# Shaping a nanobody against a YgiT-type zinc finger protein

The starting design is a 125-residue nanobody modelled against a bacterial YgiT-type zinc finger domain protein. Its CDR2 loop rests on a target helix, CDR1 touches the same helix, and CDR3 runs along a neighbouring strand. Every structure and binding outcome here comes from computation rather than experiment.

Target: MKCMKCGADAVKGFTTDVTDLGNCLIIVRNVPCYKCEECAEVIYTGDTIRKLEAIIEQAKKALSDIAVVDYGKYAA

Starting nanobody: QVQLQESGGGLVQPGGSLRLSCAASGFVDDNLVMSWVRQAPGEGREWVSYITPLGYKIYYADSVKGRFTIARDNVKNTLYLLMDSLKSDDTAVYYCARDLKYGTSGYFSDEDAVWGQGTQVTVSS

Predicted starting complex, target first:
Amino acid sequence: MKCMKCGADAVKGFTTDVTDLGNCLIIVRNVPCYKCEECAEVIYTGDTIRKLEAIIEQAKKALSDIAVVDYGKYAA
Amino acid sequence: QVQLQESGGGLVQPGGSLRLSCAASGFVDDNLVMSWVRQAPGEGREWVSYITPLGYKIYYADSVKGRFTIARDNVKNTLYLLMDSLKSDDTAVYYCARDLKYGTSGYFSDEDAVWGQGTQVTVSS
Repeated sequence: MKCMKCGADAVKGFTTDVTDLGNCLIIVRNVPCYKCEECAEVIYTGDTIRKLEAIIEQAKKALSDIAVVDYGKYAA
Repeated sequence: QVQLQESGGGLVQPGGSLRLSCAASGFVDDNLVMSWVRQAPGEGREWVSYITPLGYKIYYADSVKGRFTIARDNVKNTLYLLMDSLKSDDTAVYYCARDLKYGTSGYFSDEDAVWGQGTQVTVSS
């Protein structure tokens, strides 16, 4: 995949996504992404964003102040 | 195929406000990232803002932060851009886009993106 920011190659990898909702902090580990080899930009596909938000929505409903979850266990 | 149509552009004085709308029709998938992109005459496209399907992640370009607000209504399949404190530098054609990929620093891939036709915003005395 090419990085739209700088045009270099972006390669598959994983990242930790942090979403702070104000009343809840949701940390999703091992989120699949592409990382640009030159500028380190992190790129998500729309499918990944869709699944990531489903995980966030579910974690939010647990009514915890903080949640740490693994992307692979919920997106399996 | 999804089709996107922007509206709400016009002529406004500096300091004024506008609300842009982007209606999605055809085969609509509400679970995608939606973006606003603008292009001034003779210039390249400038990313303005995006919003994720459930709205948990929202990004703004530094040039519009604090002045523009993005929102979406997934029941109506409509994307909005509320523009306040408009400046002459905001004059451009504003496009909405549905993107299949995007970067966390606020750029998007137009390789597979669906684009609207654009709506003109002119900020002038």

Numbering is sequential along each chain and follows no antibody scheme. Replacements are always in the binder. Each mutant is built from, and compared with, the best design so far, called the reference.

## The helix face

The first mutant combines N31T, G55E, Y56E and Y102R. N31 rests on target R50, the backbones of G55 and Y56 hydrogen-bond to target E53, and the Y56 ring covers target L21, E53, I56, E57 and K60. Y102 meets target Y44 and I49. The set is predicted to be strongly unfavorable for binding. No reliable pose emerges, but two new carboxylates would plausibly be repelled by the helix's glutamates.

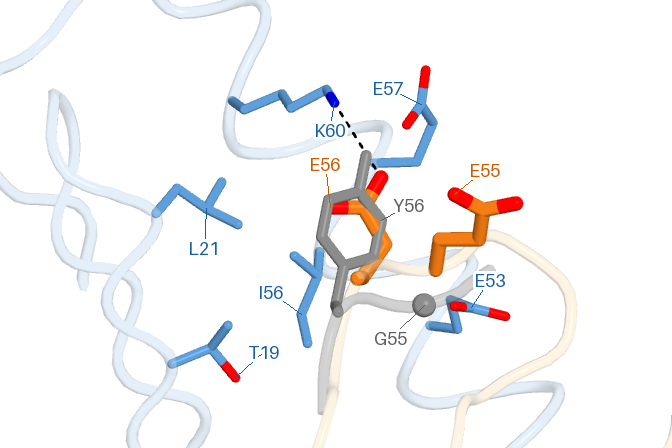
Y56E and G55E near target E53, I56 and E57, with old side chains gray, new ones orange and target residues blue. Only one of the repeated predictions is pictured each time, with dashes for its possible hydrogen bonds; a bond that most other predictions lack is treated as absent in the text.

Next come T52V, Y56G, S105T and G106R. T52 contacts target I49 and hydrogen-bonds to target E53, while Y56 covers the helix. S105 bonds to target E41, which G106 grazes. The short version: much worse predicted binding. The model again cannot place the binder with confidence, although losing both a hydroxyl and a broad ring could remove much of CDR2's grip.

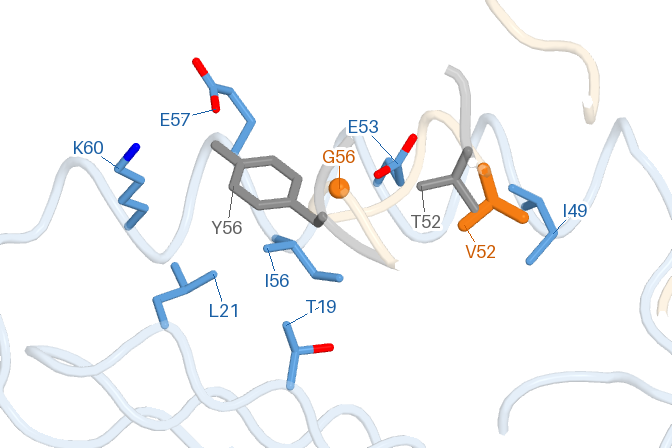
Y56G and T52V, laid onto the earlier design's pose, near target I49, E53 and I56.

T52A, L54D, Y56L and K101V alter three residues touching target E53 and a lysine lying on target M1. Modeling suggests that the binder loses affinity. A52 gives up the hydrogen bond, L56 covers less of the helix, and D54 sits close to target E53 and E57. Charge repulsion and reduced coverage probably outweigh the contact V101 adds with target T45.

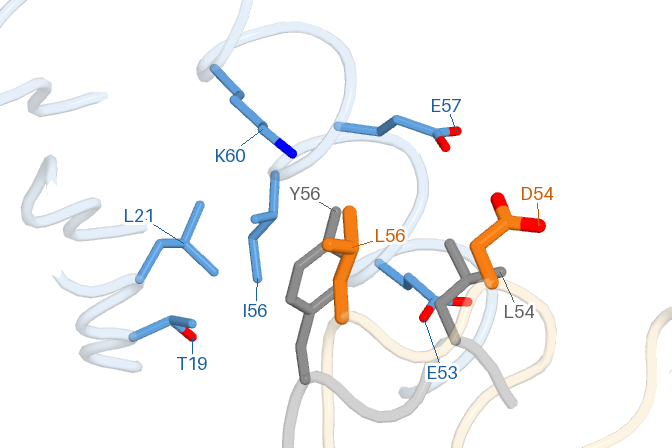
Y56L and L54D beside target E53, I56 and E57.

## The strands and the methionine patch

K57N, L100I, S105Q and Y107H span two loops. K57 forms a salt bridge with target D17 and hydrogen bonds with target V18 and T19. L100 bonds to the backbone of target G46, S105 bonds to target E41, and Y107 lies on target M4 and K5. The combination is computed to be unfavorable for binding. Contacts fade at all four positions. Asparagine, shorter than lysine and uncharged, seems poorly suited to reaching the target aspartate.

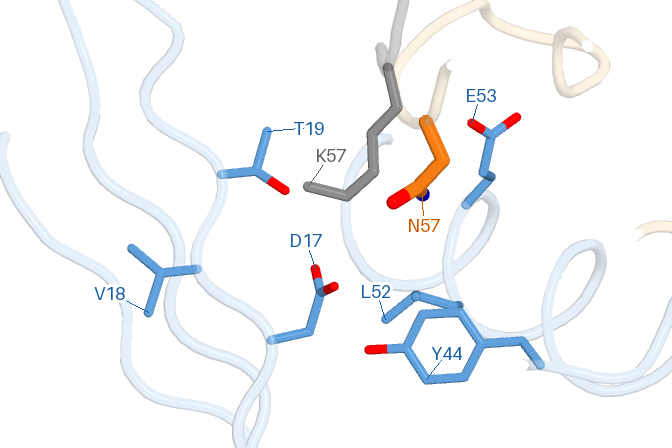
K57N near target D17, V18 and T19.

Another mutant carries L100R, K101F, G103T and Y107H. L100 bonds to target G46, K101 touches target M1, G103 skims target E41 to I43, and Y107 meets target M4 and K5. In short, binding is expected to be better, and this becomes the reference. F101 spreads across target M1, M4, I43 and T45, and T103 settles against target I43, while R100 and H107 preserve their predecessors' contacts. Covering this largely nonpolar patch probably helps, though no single replacement can take the credit.

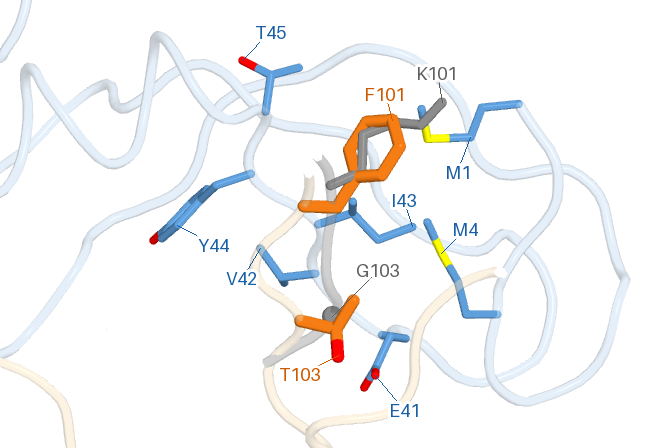
K101F and G103T beside target M1, M4, I43 and T45.

D30Q, N31W, K57Y and T104R follow. D30 and N31 brush target R50, K57 pairs with target D17, and T104 hydrogen-bonds to target E41 and the backbone of target V42. The modelled binder loses affinity. Y57 bonds to target D17 and T19 and reaches the helix, while R104 takes over the salt bridge but leaves its strand partners. Neither Q30 nor W31 holds a contact. The gains may not repay the lost backbone pairing.

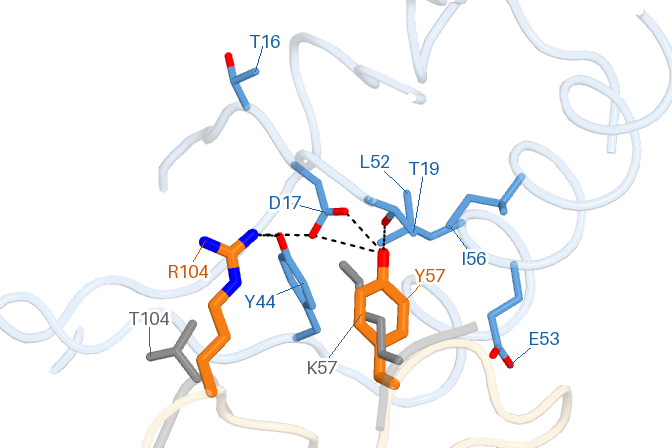
K57Y and T104R near target D17, T19 and Y44.

Consider D30S, T52I, P53M and F101N. D30 lies at the edge of target R50, T52 and P53 touch target I49, T52 bonds to target E53, and F101 covers the methionine patch. These replacements are predicted to be highly unfavorable. M53 finds target L52 and E53, but I52 disengages, Y56 loses target E53, and N101 makes only glancing contacts. Both loops appear to loosen.

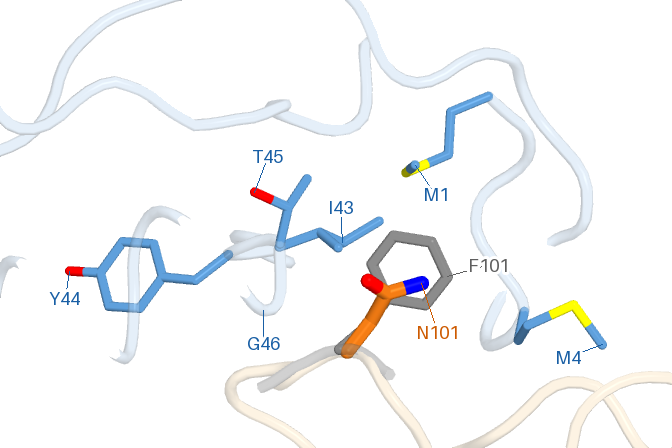
F101N near target M1, M4, I43 and T45.

K57Q and F101T change the lysine paired with target D17 and the ring on the methionine patch. The short version: binding is predicted to be far weaker. Q57 still hydrogen-bonds to target D17 and T19 but cannot form a salt bridge. T101 only grazes target Y44 and T45, and H107 slips off target M4. The missing charge, the uncovered patch or both could be responsible.

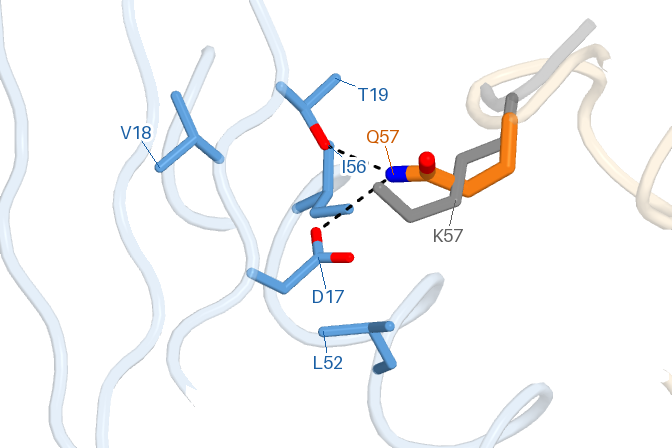
K57Q beside target D17, V18 and T19.

## Around target M4 and the start of the helix

P53Y and S109R replace residues resting on target I49 and M4, respectively. Modeling suggests a gain in affinity, and both enter the reference. Y53 makes a backbone hydrogen bond to target E53, and R109 stays on target M4. Elsewhere, D30 forms a salt bridge with target R50 and L32 meets target G46 and R50, although R100 loses its backbone bond and H107 leaves target M4. The benefit may come from a shift that draws CDR1 closer.

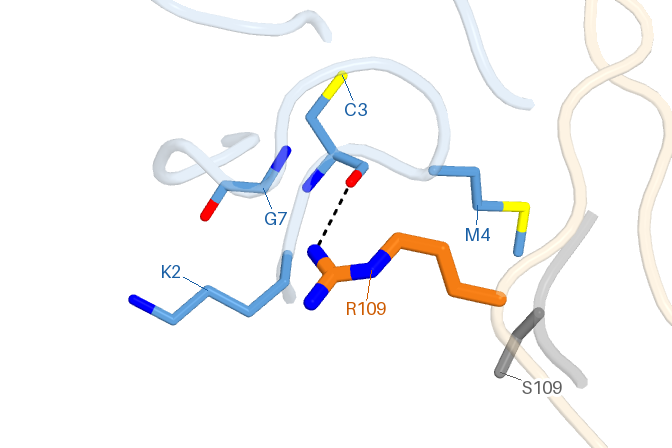
S109R near target K2, C3 and M4.

V33I and D110E each add a carbon to a residue with no lasting target contact. The pair is predicted to be about neutral for binding, so the reference stands. I33 just reaches target G46 and I49, and E110 remains free. R100 regains its backbone bond as T104 loses one, which may be an even trade.

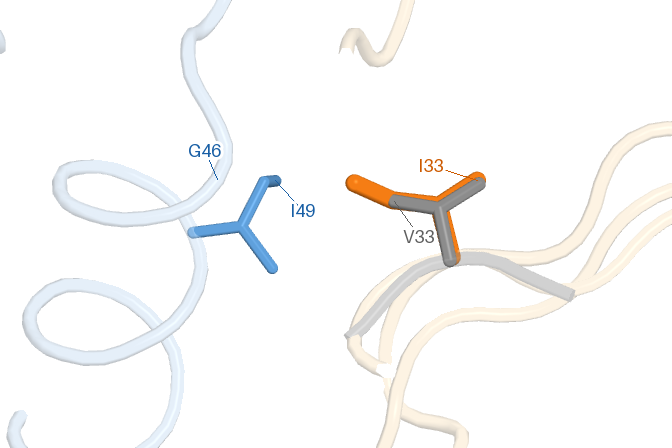
V33I near target G46 and I49.

Now take T52I, T103V, R109L and D110Y. The hydroxyl-bearing T52 and T103 bond to target E53 and E41, respectively; R109 lies on target M4, and D110 has no steady partner. In brief, computed binding is much worse. Both hydrogen bonds vanish. Y110 gains target M1, K2, M4 and I43, but F101 loses target M4 and L109 scarcely reaches it. The new ring may displace existing contacts while the polar losses go unrepaid.

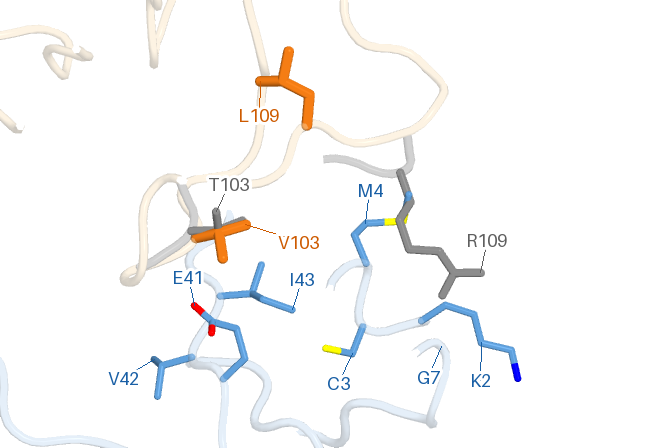
T103V and R109L near target M4, E41 and I43.

In the mutant with D29F, L32P, F101Y and T104S, the old D29 grazes target R50, L32 touches target G46 and R50, F101 covers the patch, and T104 pairs with target V42. The computed affinity falls. Y101 and S104 keep those contacts, but P32 trades target R50 for I49, and D30 loses its salt bridge. Proline may distort CDR1, though a cost from the extra hydroxyl on Y101 cannot be excluded.

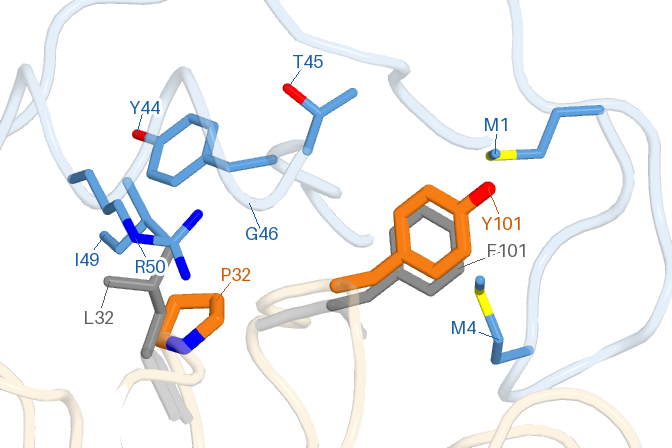
F101Y and L32P near target M1, M4, G46, I49 and R50.

## Across the helix and the adjoining strand

D30R, T52S, G55R and R100K involve the aspartate paired with target R50, two residues bonded to target E53, and an arginine skimming target T45 and G46. The set is expected to be unfavorable for binding. S52 and R55 keep their hydrogen bonds and K100 bonds to target G46, but R30 and L32 both part from target R50. Reversing the charge opposite an arginine is a plausible cause.

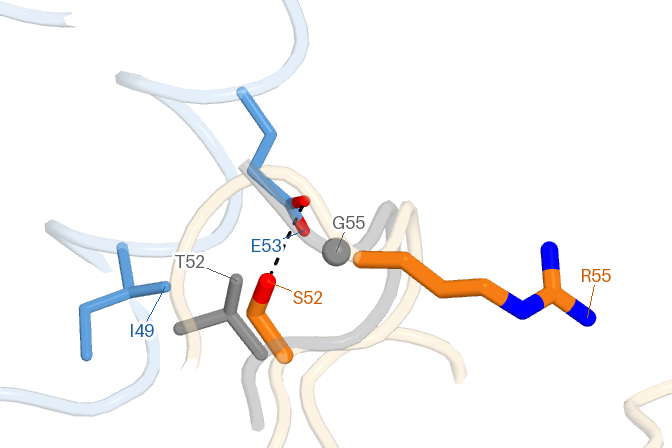
T52S and G55R beside target I49 and E53.

G55L, F101M, H107G and R109S come next. G55 bonds through its backbone to target E53, F101 covers the patch, H107 touches target K5, and R109 touches target M4. The short version: much poorer modelled binding. L55 and S109 retain their contacts, but M101 holds only target M1 and I43, and G107 holds nothing. Removing two rings probably leaves CDR3 with too little surface against the target.

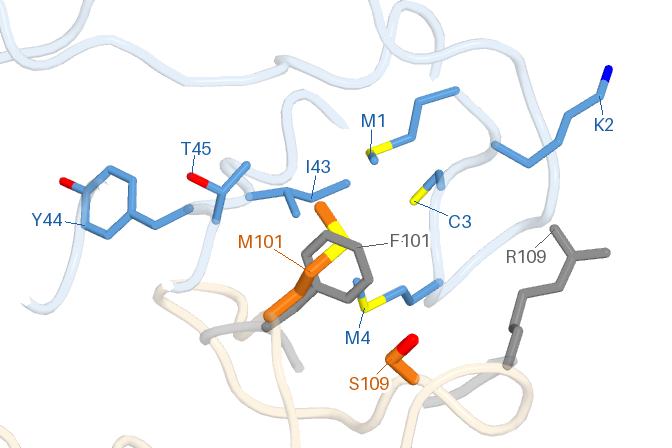
F101M and R109S near target M1, M4 and I43.

V28T, N31L, V33I and F108H affect three CDR1 residues without stable contacts and a phenylalanine that brushes target M4. Modeling suggests that the binder gains affinity, and all four are carried forward. I33 now sits against target I49, R100 recovers its bond to target G46, and H107 returns to target M4. The other three new residues add no contacts. Since V33I gives no predicted gain alongside D110E, its contribution may depend on its neighbours.

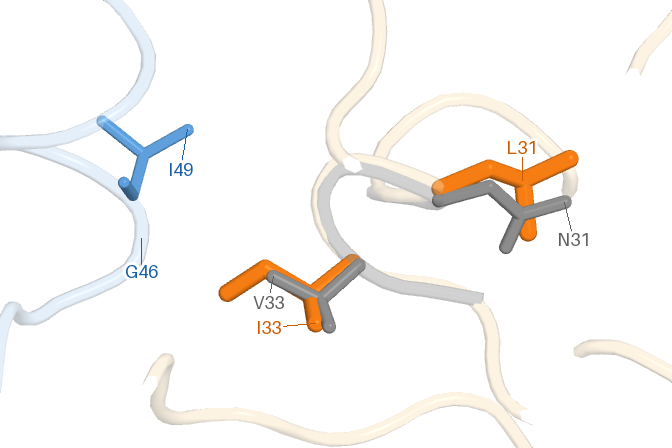
V33I and N31L with target G46 and I49.

Y56L, R100K, T103L and S105F touch both regions. Y56 spans the helix and now also hydrogen-bonds to target E57. R100 bonds to target G46, T103 rests on target I43, and S105 engages target K5 and E41. The combination is predicted to be unfavorable. K100 keeps its bond, and L103 and F105 find new packing, but F105 lacks the serine's hydrogen bond. L56 loses target L21, K60 and the bond to target E57. Added nonpolar bulk apparently does not compensate.

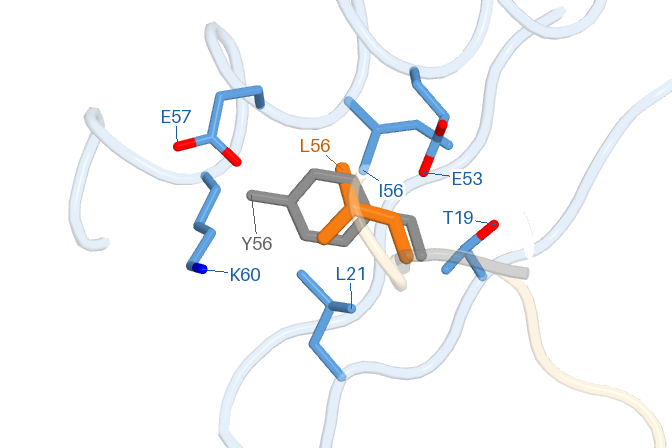
Y56L near target L21, I56, E57 and K60.

## The whole interface

The best design carries V28T, N31L, V33I, P53Y, L100R, K101F, G103T, Y107H, F108H and S109R. It is predicted to bind far better than the starting nanobody, with a confidently modelled interface.

Final nanobody: QVQLQESGGGLVQPGGSLRLSCAASGFTDDLLIMSWVRQAPGEGREWVSYITYLGYKIYYADSVKGRFTIARDNVKNTLYLLMDSLKSDDTAVYYCARDRFYTTSGHHRDEDAVWGQGTQVTVSS

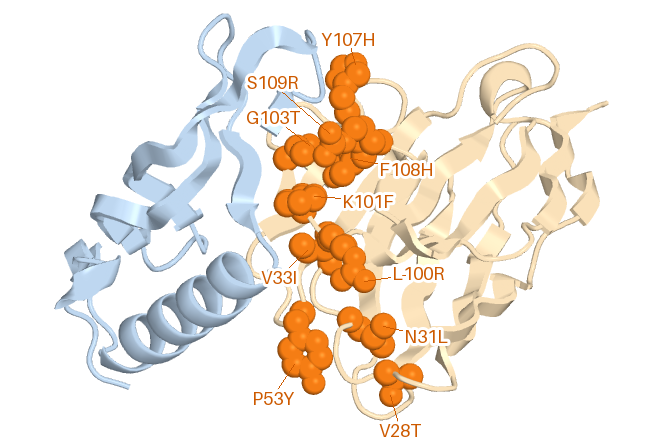
The final complex, with the target pale blue, the binder pale orange and side chains that differ from the start as orange spheres.

In CDR2, the predictions favor a small hydroxyl-bearing residue at 52 for target E53, tyrosine at 56 across the helix, and lysine at 57 opposite target D17. In CDR3, they favor phenylalanine at 101 over target M1, M4, I43 and T45, small polar residues at 103 to 105, and a ring at 107. The backbones of binder residues 102 and 104 should stay paired with target Y44 and V42. In CDR1, aliphatic side chains at 32 and 33 suit the start of the helix.

Because every mutant combines replacements, these preferences are inferences. The predictions argue against acidic residues near target E53 and E57, a positive charge facing target R50, small polar side chains at binder position 101, and extra packing bought at the cost of established hydrogen bonds.